# Designing a minibinder for a Desulfovibrio AlpA family transcriptional regulator

Target sequence: MYQERQERLIRAPEFMELLGIKKSKFYAAKKEGKIPSPVSLTKRSKAWPASTVERVIEDIKSGQLSL

Starting binder sequence: PSRALRAARRIKREIRRVARQLERPRPDVRRIRREVRRIQREIKRSALSKGARNMGNAQLDNLLIALRQGDLENAREVIRGAVRFMDYVERKLQ

Every structure here, and every gain, loss or lack of change, is a computational estimate rather than a measurement.

## Trial 1

Problem: Binder Q69 grazes target S40, while binder E77 forms a salt bridge with target K46 and a backbone hydrogen bond to target S37. How does Q69->Y/E77->W fare?

Solution: It is predicted to be harmful, and the starting design stays. No reliable binding arrangement emerges. Tryptophan cannot form the salt bridge, a plausible cost, but either replacement could be responsible.

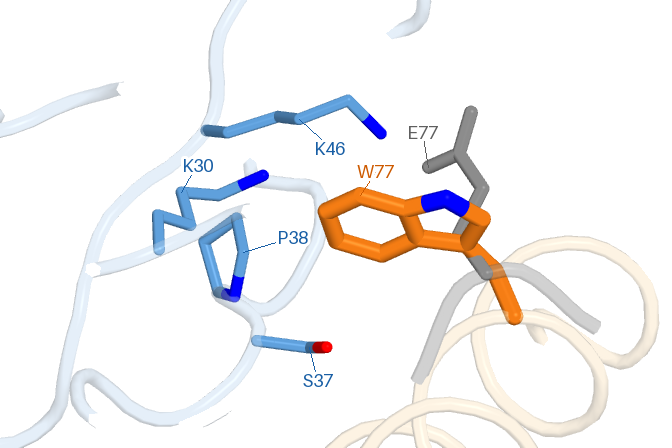
E77->W near target K30, S37, P38 and K46, with the old side chain gray, the new one orange and target residues blue. Each close-up shows one of several predicted models, with close polar atoms joined by dashes; a bond that most other predictions lack is treated as absent in the text.

## Trial 2

Problem: Binder Y88, in helix 4, rests against target K34 and L65. What does Y88->M do?

Solution: The variant underperforms in silico and is dropped. Its placement on the target is uncertain. Flexible methionine may be a poor substitute for a broad, rigid ring.

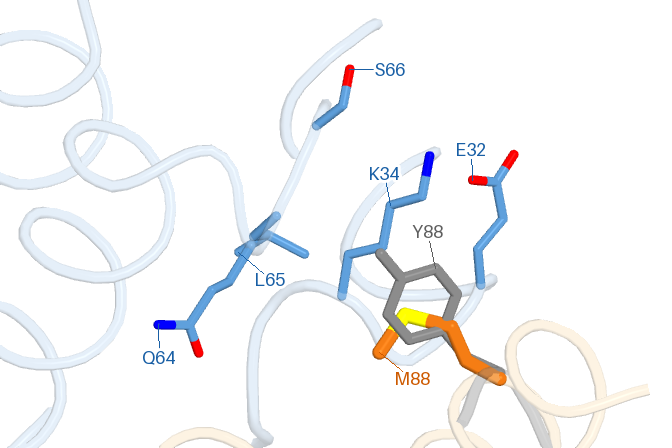
Y88->M near target K34, Q64 and L65.

## Trial 3

Problem: Binder F85, also in helix 4, only brushes target G33. What follows from F85->Q?

Solution: The design ranks lower, so F85 stays. The complex cannot be modelled with confidence. A polar amide may not suit this spot, where glycine exposes target backbone that a nonpolar group could cover.

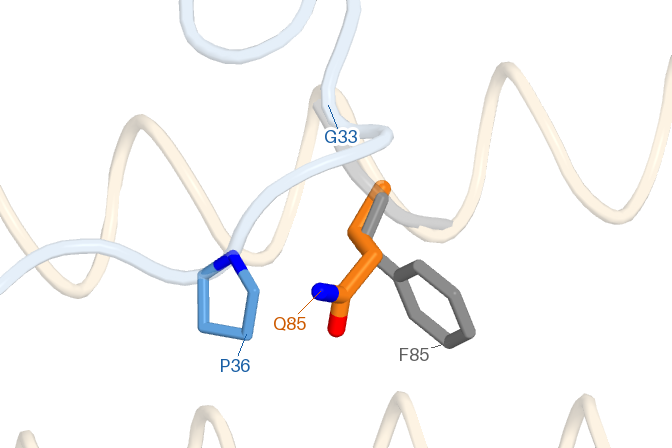
F85->Q near target G33 and P36.

## Trial 4

Problem: Binder R80, in helix 4, has no lasting contact with the target. Does R80->D matter?

Solution: It is predicted to be strongly beneficial and becomes the best design so far. D80 makes no persistent contact either, although binder S49 gains a hydrogen bond to target Q64. Local contacts do not explain the gain. Reducing the binder's positive charge may help it approach a lysine-rich target.

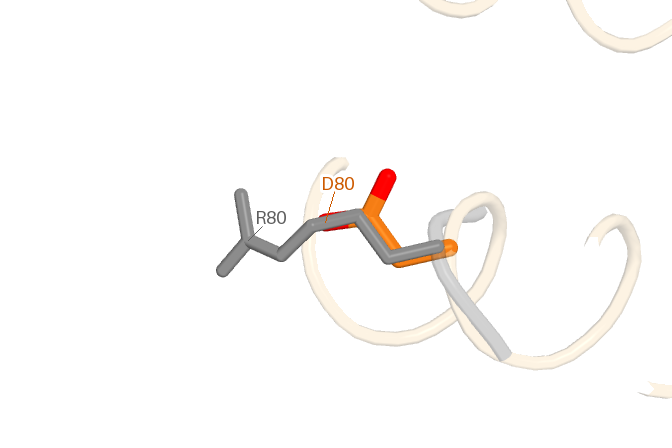
R80->D, with no target residue close enough to be drawn.

## Trial 5

Problem: Binder M55, in helix 3, lies against target R55 and V56. How does M55->L compare?

Solution: It outperforms the best design so far in silico and is carried forward. L55 touches target V56, but neither it nor binder N54 now presses against target R55. Binder R84 gains a hydrogen bond to the backbone of target K31. Leucine probably preserves the nonpolar contact with less flexibility.

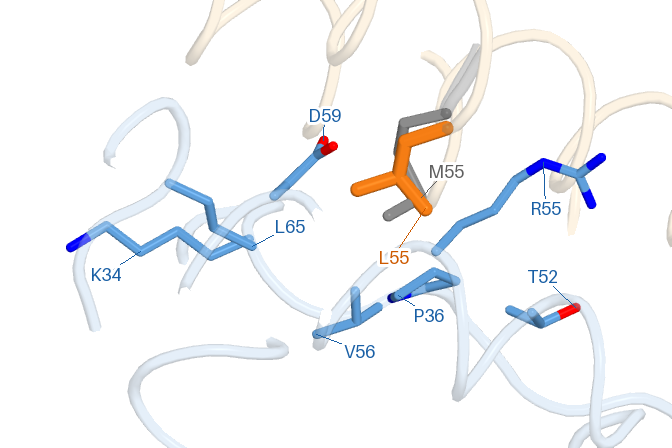
M55->L near target P36, R55, V56 and D59.

## Trial 6

Problem: Binder A58, in helix 3, sits against target R55. What is the effect of A58->Y?

Solution: The replacement is predicted to be very harmful and is discarded. No dependable complex is obtained. A large ring in place of a methyl group may disturb how the helix seats.

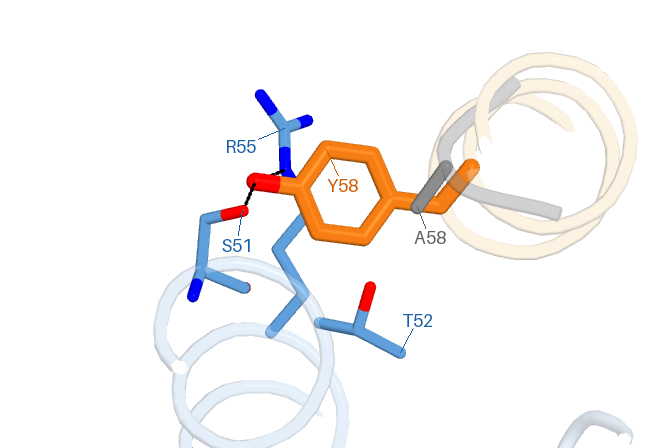
A58->Y near target S51, T52 and R55.

## Trial 7

Problem: Binder Y88 still leans on target K34 and L65. What happens with Y88->F, which removes only the hydroxyl?

Solution: The variant ranks lower, and tyrosine is retained. F88 touches the same target residues, so the contacts leave the loss unexplained. Since methionine also falls short, both the ring and its polar tip may matter.

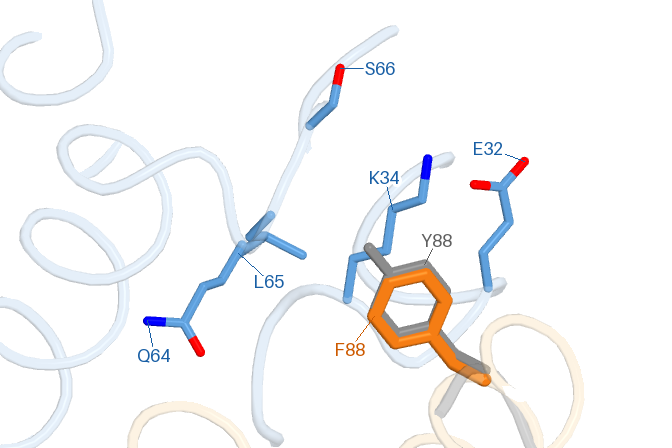
Y88->F near target K34, Q64 and L65.

## Trial 8

Problem: Binder N62 touches target V39 and P49 and hydrogen-bonds to target T52. Binder R91 hydrogen-bonds to the backbone of target E32. How does N62->T/R91->M fare?

Solution: The pair underperforms badly in silico and is not kept. T62 retains only target V39, and M91 has no stable partner. Binder D71 loses its hydrogen bond to target S40, while binder V78 gains contact with target S37. The lost hydrogen bonds probably cost the design, though the two replacements cannot be judged separately.

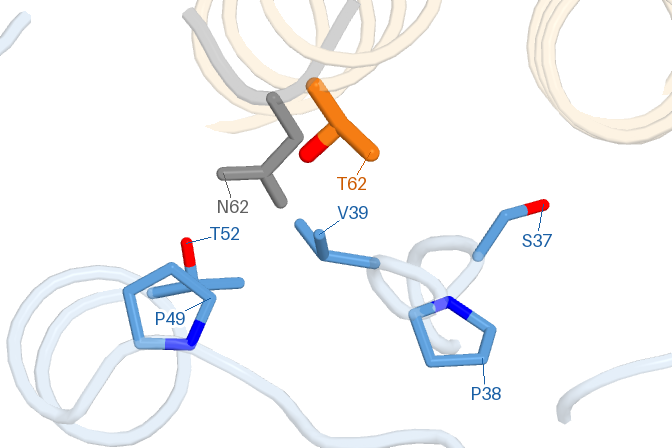
N62->T near target V39, P49 and T52.

## Trial 9

Problem: In helix 3, binder N54 skims target R55, and binder Q59 rests on target P36. What does N54->W/Q59->W bring?

Solution: A large drop in rank follows, so both are dropped. The binder finds no convincing position. The bulky rings may crowd this face of the helix, but neither is tested alone.

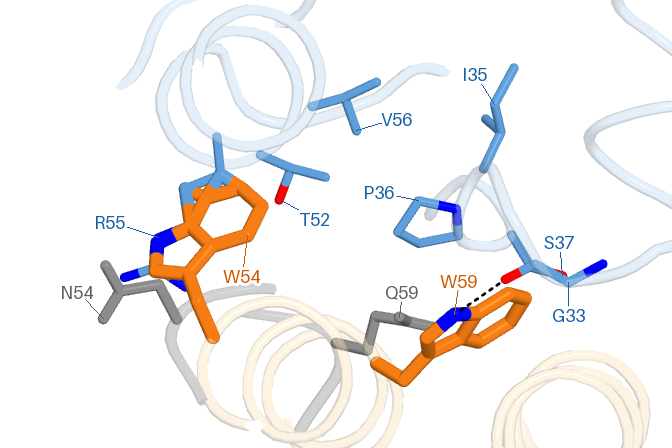
N54->W/Q59->W near target P36, S37, R55 and V56.

## Trial 10

Problem: Binder I65, in helix 3, meets V39 on a target strand. What comes of I65->A?

Solution: It is predicted to be severely deleterious, and I65 remains. The modelled binding arrangement becomes unreliable. Alanine is probably too short to cover the valine, giving up a hydrophobic contact.

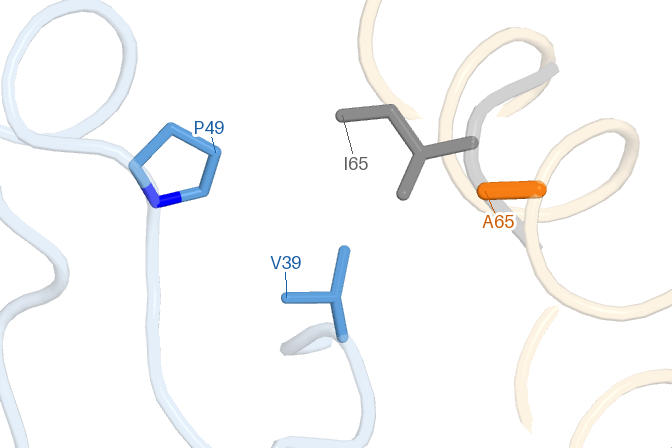
I65->A near target V39 and P49.

## Trial 11

Problem: Neighbouring binder A66 makes no consistent target contact. What does A66->L do?

Solution: The design ranks much lower and is set aside. No trustworthy complex appears, and there is no lost contact at this position to explain why. Leucine may need more room than the interface or the binder's own fold allows.

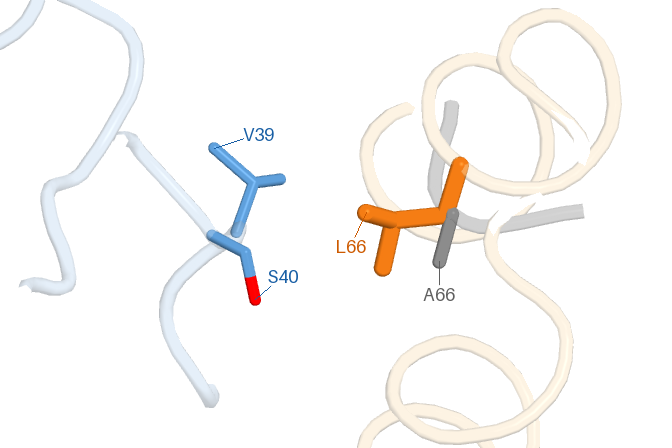
A66->L near target V39 and S40.

## Trial 12

Problem: Binder L55 nestles against target V56. How does L55->N compare?

Solution: It is predicted to be highly harmful, so leucine stays. N55 hydrogen-bonds to target D59 and binder D61 gains a salt bridge with target R55, but the valine contact goes, as does binder G51's backbone hydrogen bond to target Q64. With both methionine and leucine faring better, position 55 appears to need nonpolar character.

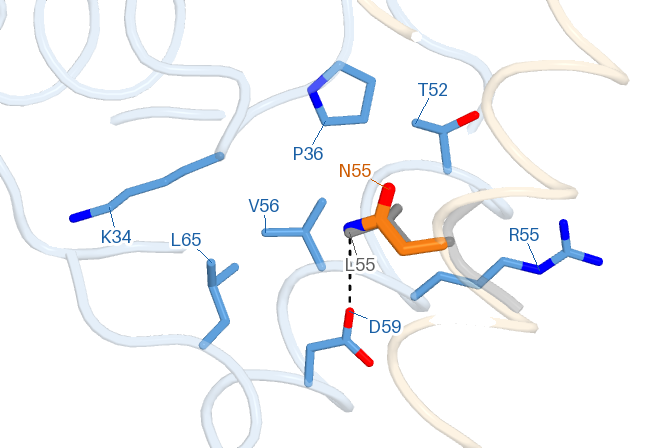
L55->N near target R55, V56 and D59.

## Trial 13

Problem: Binder K92, near the end of helix 4, hydrogen-bonds to the backbone of target Q64. What is the result of K92->D?

Solution: The variant underperforms by a wide margin in silico and is rejected. D92 holds no lasting contact. Binder L55 gains target R55 and D59, and binder N62 bonds to the backbone of target S37 as binder E77 lets go of that residue. Aspartate cannot donate lysine's hydrogen bond, which suggests that charge reversal is costly where the side chain has a partner.

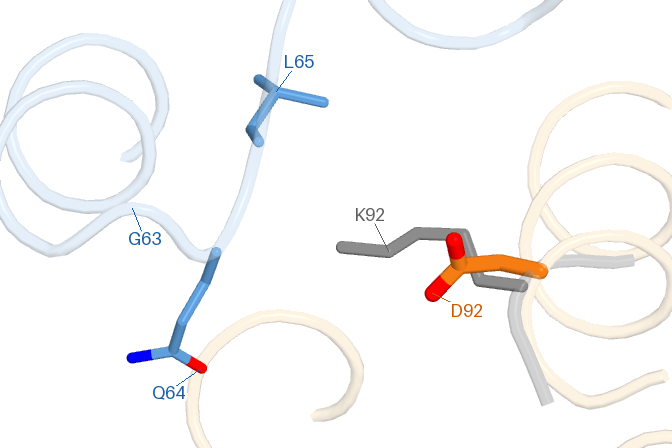
K92->D near target G63, Q64 and L65.

## Trial 14

Problem: Binder A52, in helix 3, lightly touches target D59 and Q64. How does A52->N fare?

Solution: It is predicted to be strongly deleterious and is not adopted. The binder's position becomes doubtful. Such light contacts explain little, but asparagine is larger and less favorable in a helix than alanine.

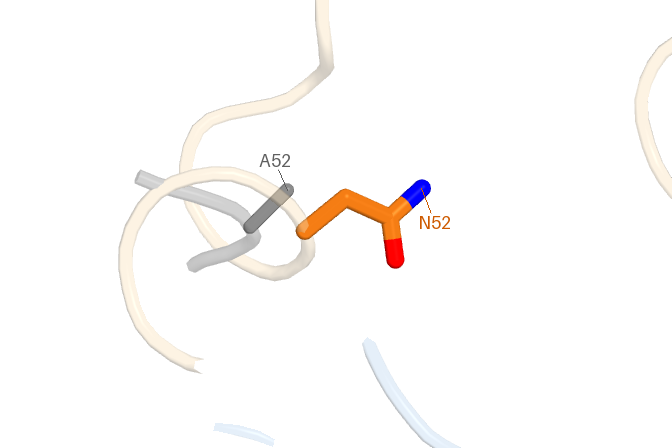
A52->N, with no target residue near enough to be shown.

## Trial 15

Problem: Binder G51, in helix 3, makes a backbone hydrogen bond to target Q64. What follows from G51->Y?

Solution: This design ranks far lower, and glycine is kept. No reliable complex is modelled. Having no side chain probably lets the backbone approach the target closely, which tyrosine could obstruct.

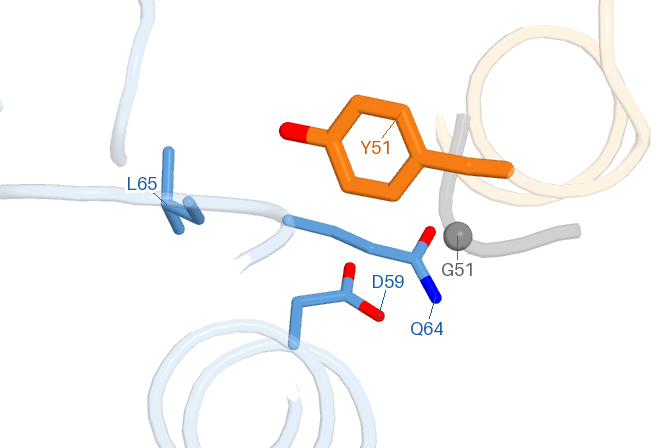
G51->Y near target D59, Q64 and L65.

## Trial 16

Problem: Binder Q59 lies on target P36, and binder F85 just reaches target G33. What does Q59->N/F85->I do?

Solution: The pair is predicted to be helpful and gives the new best design so far. N59 keeps target P36 and adds a hydrogen bond to the backbone of target S37, while I85 settles against target G33.

Elsewhere, binder N62 also bonds to that S37 backbone, binder N54 bonds to target D59, and binder L55 trades target V56 for K34. Binder E77 and R84 lose their hydrogen bonds to target S37 and K31, respectively. A shorter amide and a compact nonpolar side chain may fit this target loop more closely, though neither can be credited alone.

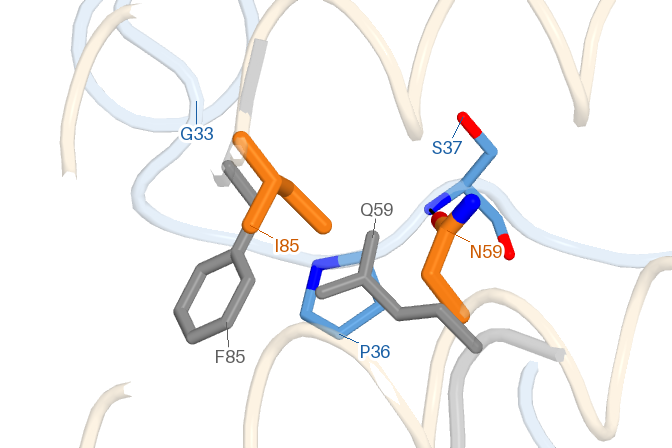
Q59->N/F85->I near target G33, P36 and S37.

## Trial 17

Problem: In helix 4, binder V78 touches target S37, and binder Y88 covers target G33, K34 and L65. How does V78->E/Y88->N compare?

Solution: It underperforms heavily in silico, and neither replacement is kept. The prediction settles on no credible arrangement. Losing the ring fits the earlier results at position 88, but placing a charge against the target loop at 78 may also contribute.

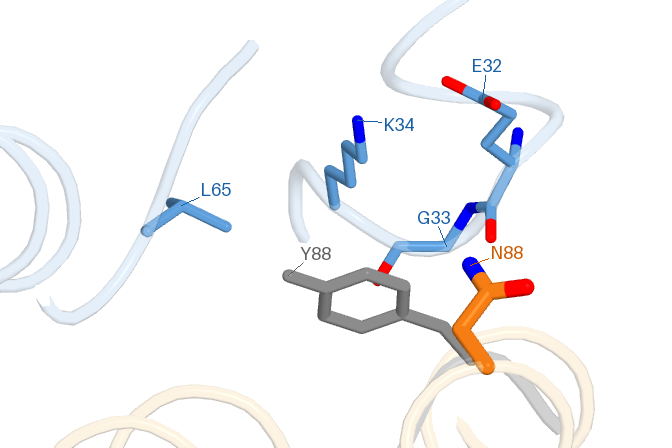
Y88->N, with the variant laid onto the earlier design's pose, near target G33, K34 and L65.

## Trial 18

Problem: Binder A58 still contacts target R55. What does A58->Y do now that the binder carries N59 and I85?

Solution: It is again predicted to be very harmful, so alanine stays. This time Y58 touches target P36, R55, V56 and D59 and hydrogen-bonds to that aspartate. Binder N59 gains a hydrogen bond to target S37, but binder Y88 loses target L65. The added contacts do not account for the drop, and both attempts suggest that the ring disturbs the overall fit.

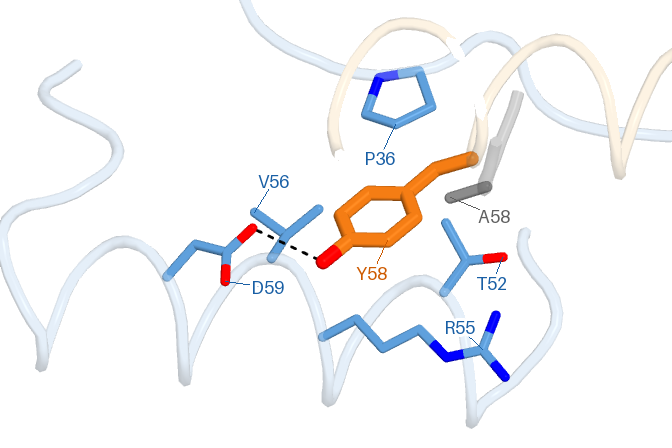
A58->Y near target P36, R55, V56 and D59.

## Trial 19

Problem: In helix 4, binder G81 grazes target S37, while binder R84 rests on target K31, close to the like charge of target K30. What comes of G81->R/R84->M?

Solution: The pair ranks much lower and is discarded. The binder adopts a different pose, with R81 forming a salt bridge to target E54 and M84 touching target E58 and K61. Arginine may be too large for the original site, though either replacement could drive the move.

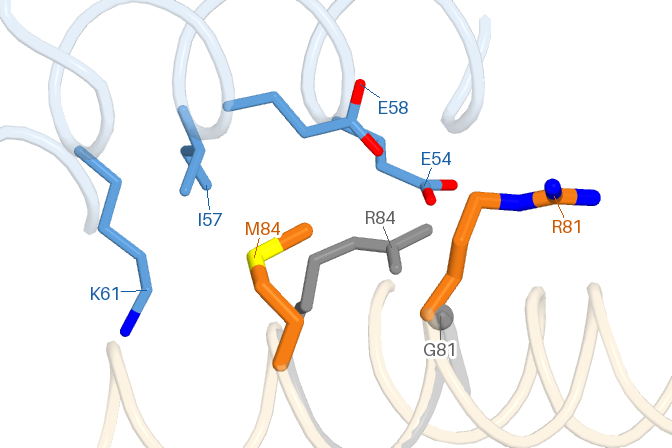
G81->R/R84->M, with the old binder laid onto the new pose, near target E54, I57, E58 and K61.

## The final design and what the target favors

The overall best comes from trial 16 and carries M55->L/Q59->N/R80->D/F85->I. It ranks far higher than the starting design, and its interface is predicted with confidence.

Final binder sequence: PSRALRAARRIKREIRRVARQLERPRPDVRRIRREVRRIQREIKRSALSKGARNLGNANLDNLLIALRQGDLENAREVIDGAVRIMDYVERKLQ

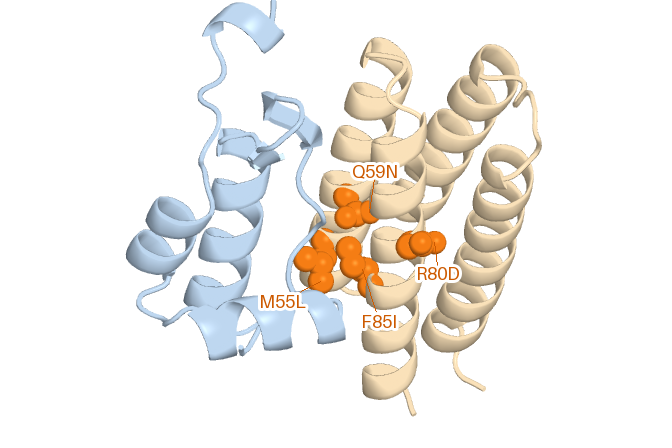
The final complex, with the target pale blue, the binder pale orange and the side chains that differ from the start as orange spheres.

The predictions favor a binder whose helices 3 and 4 lie along the target from G33 to S40 and reach to Q64 and L65. Nonpolar side chains suit binder position 55 against target K34 and P36, position 65 against target V39, and position 85 against target G33. Tyrosine is the best residue tried at binder position 88, covering target G33, K34 and L65.

Polar contacts complete the modelled interface. Binder N59 and N62 bond to the backbone of target S37, while binder K92 and R91 bond to the backbone of target Q64 and E32, respectively. Binder E77 pairs with target K46. Binder D71 and N74 hold target S40, and binder D61 pairs with target R55, although these three binder residues are never replaced. Away from direct contact, aspartate is strongly favored over arginine at binder position 80.

The predictions favor keeping binder positions 51, 52, 58 and 66 small, and probably 81 as well. They argue against polar replacements at 55 and 85, shortening I65, reversing the charge of K92, and adding bulky rings to helix 3, even when a ring makes new contacts.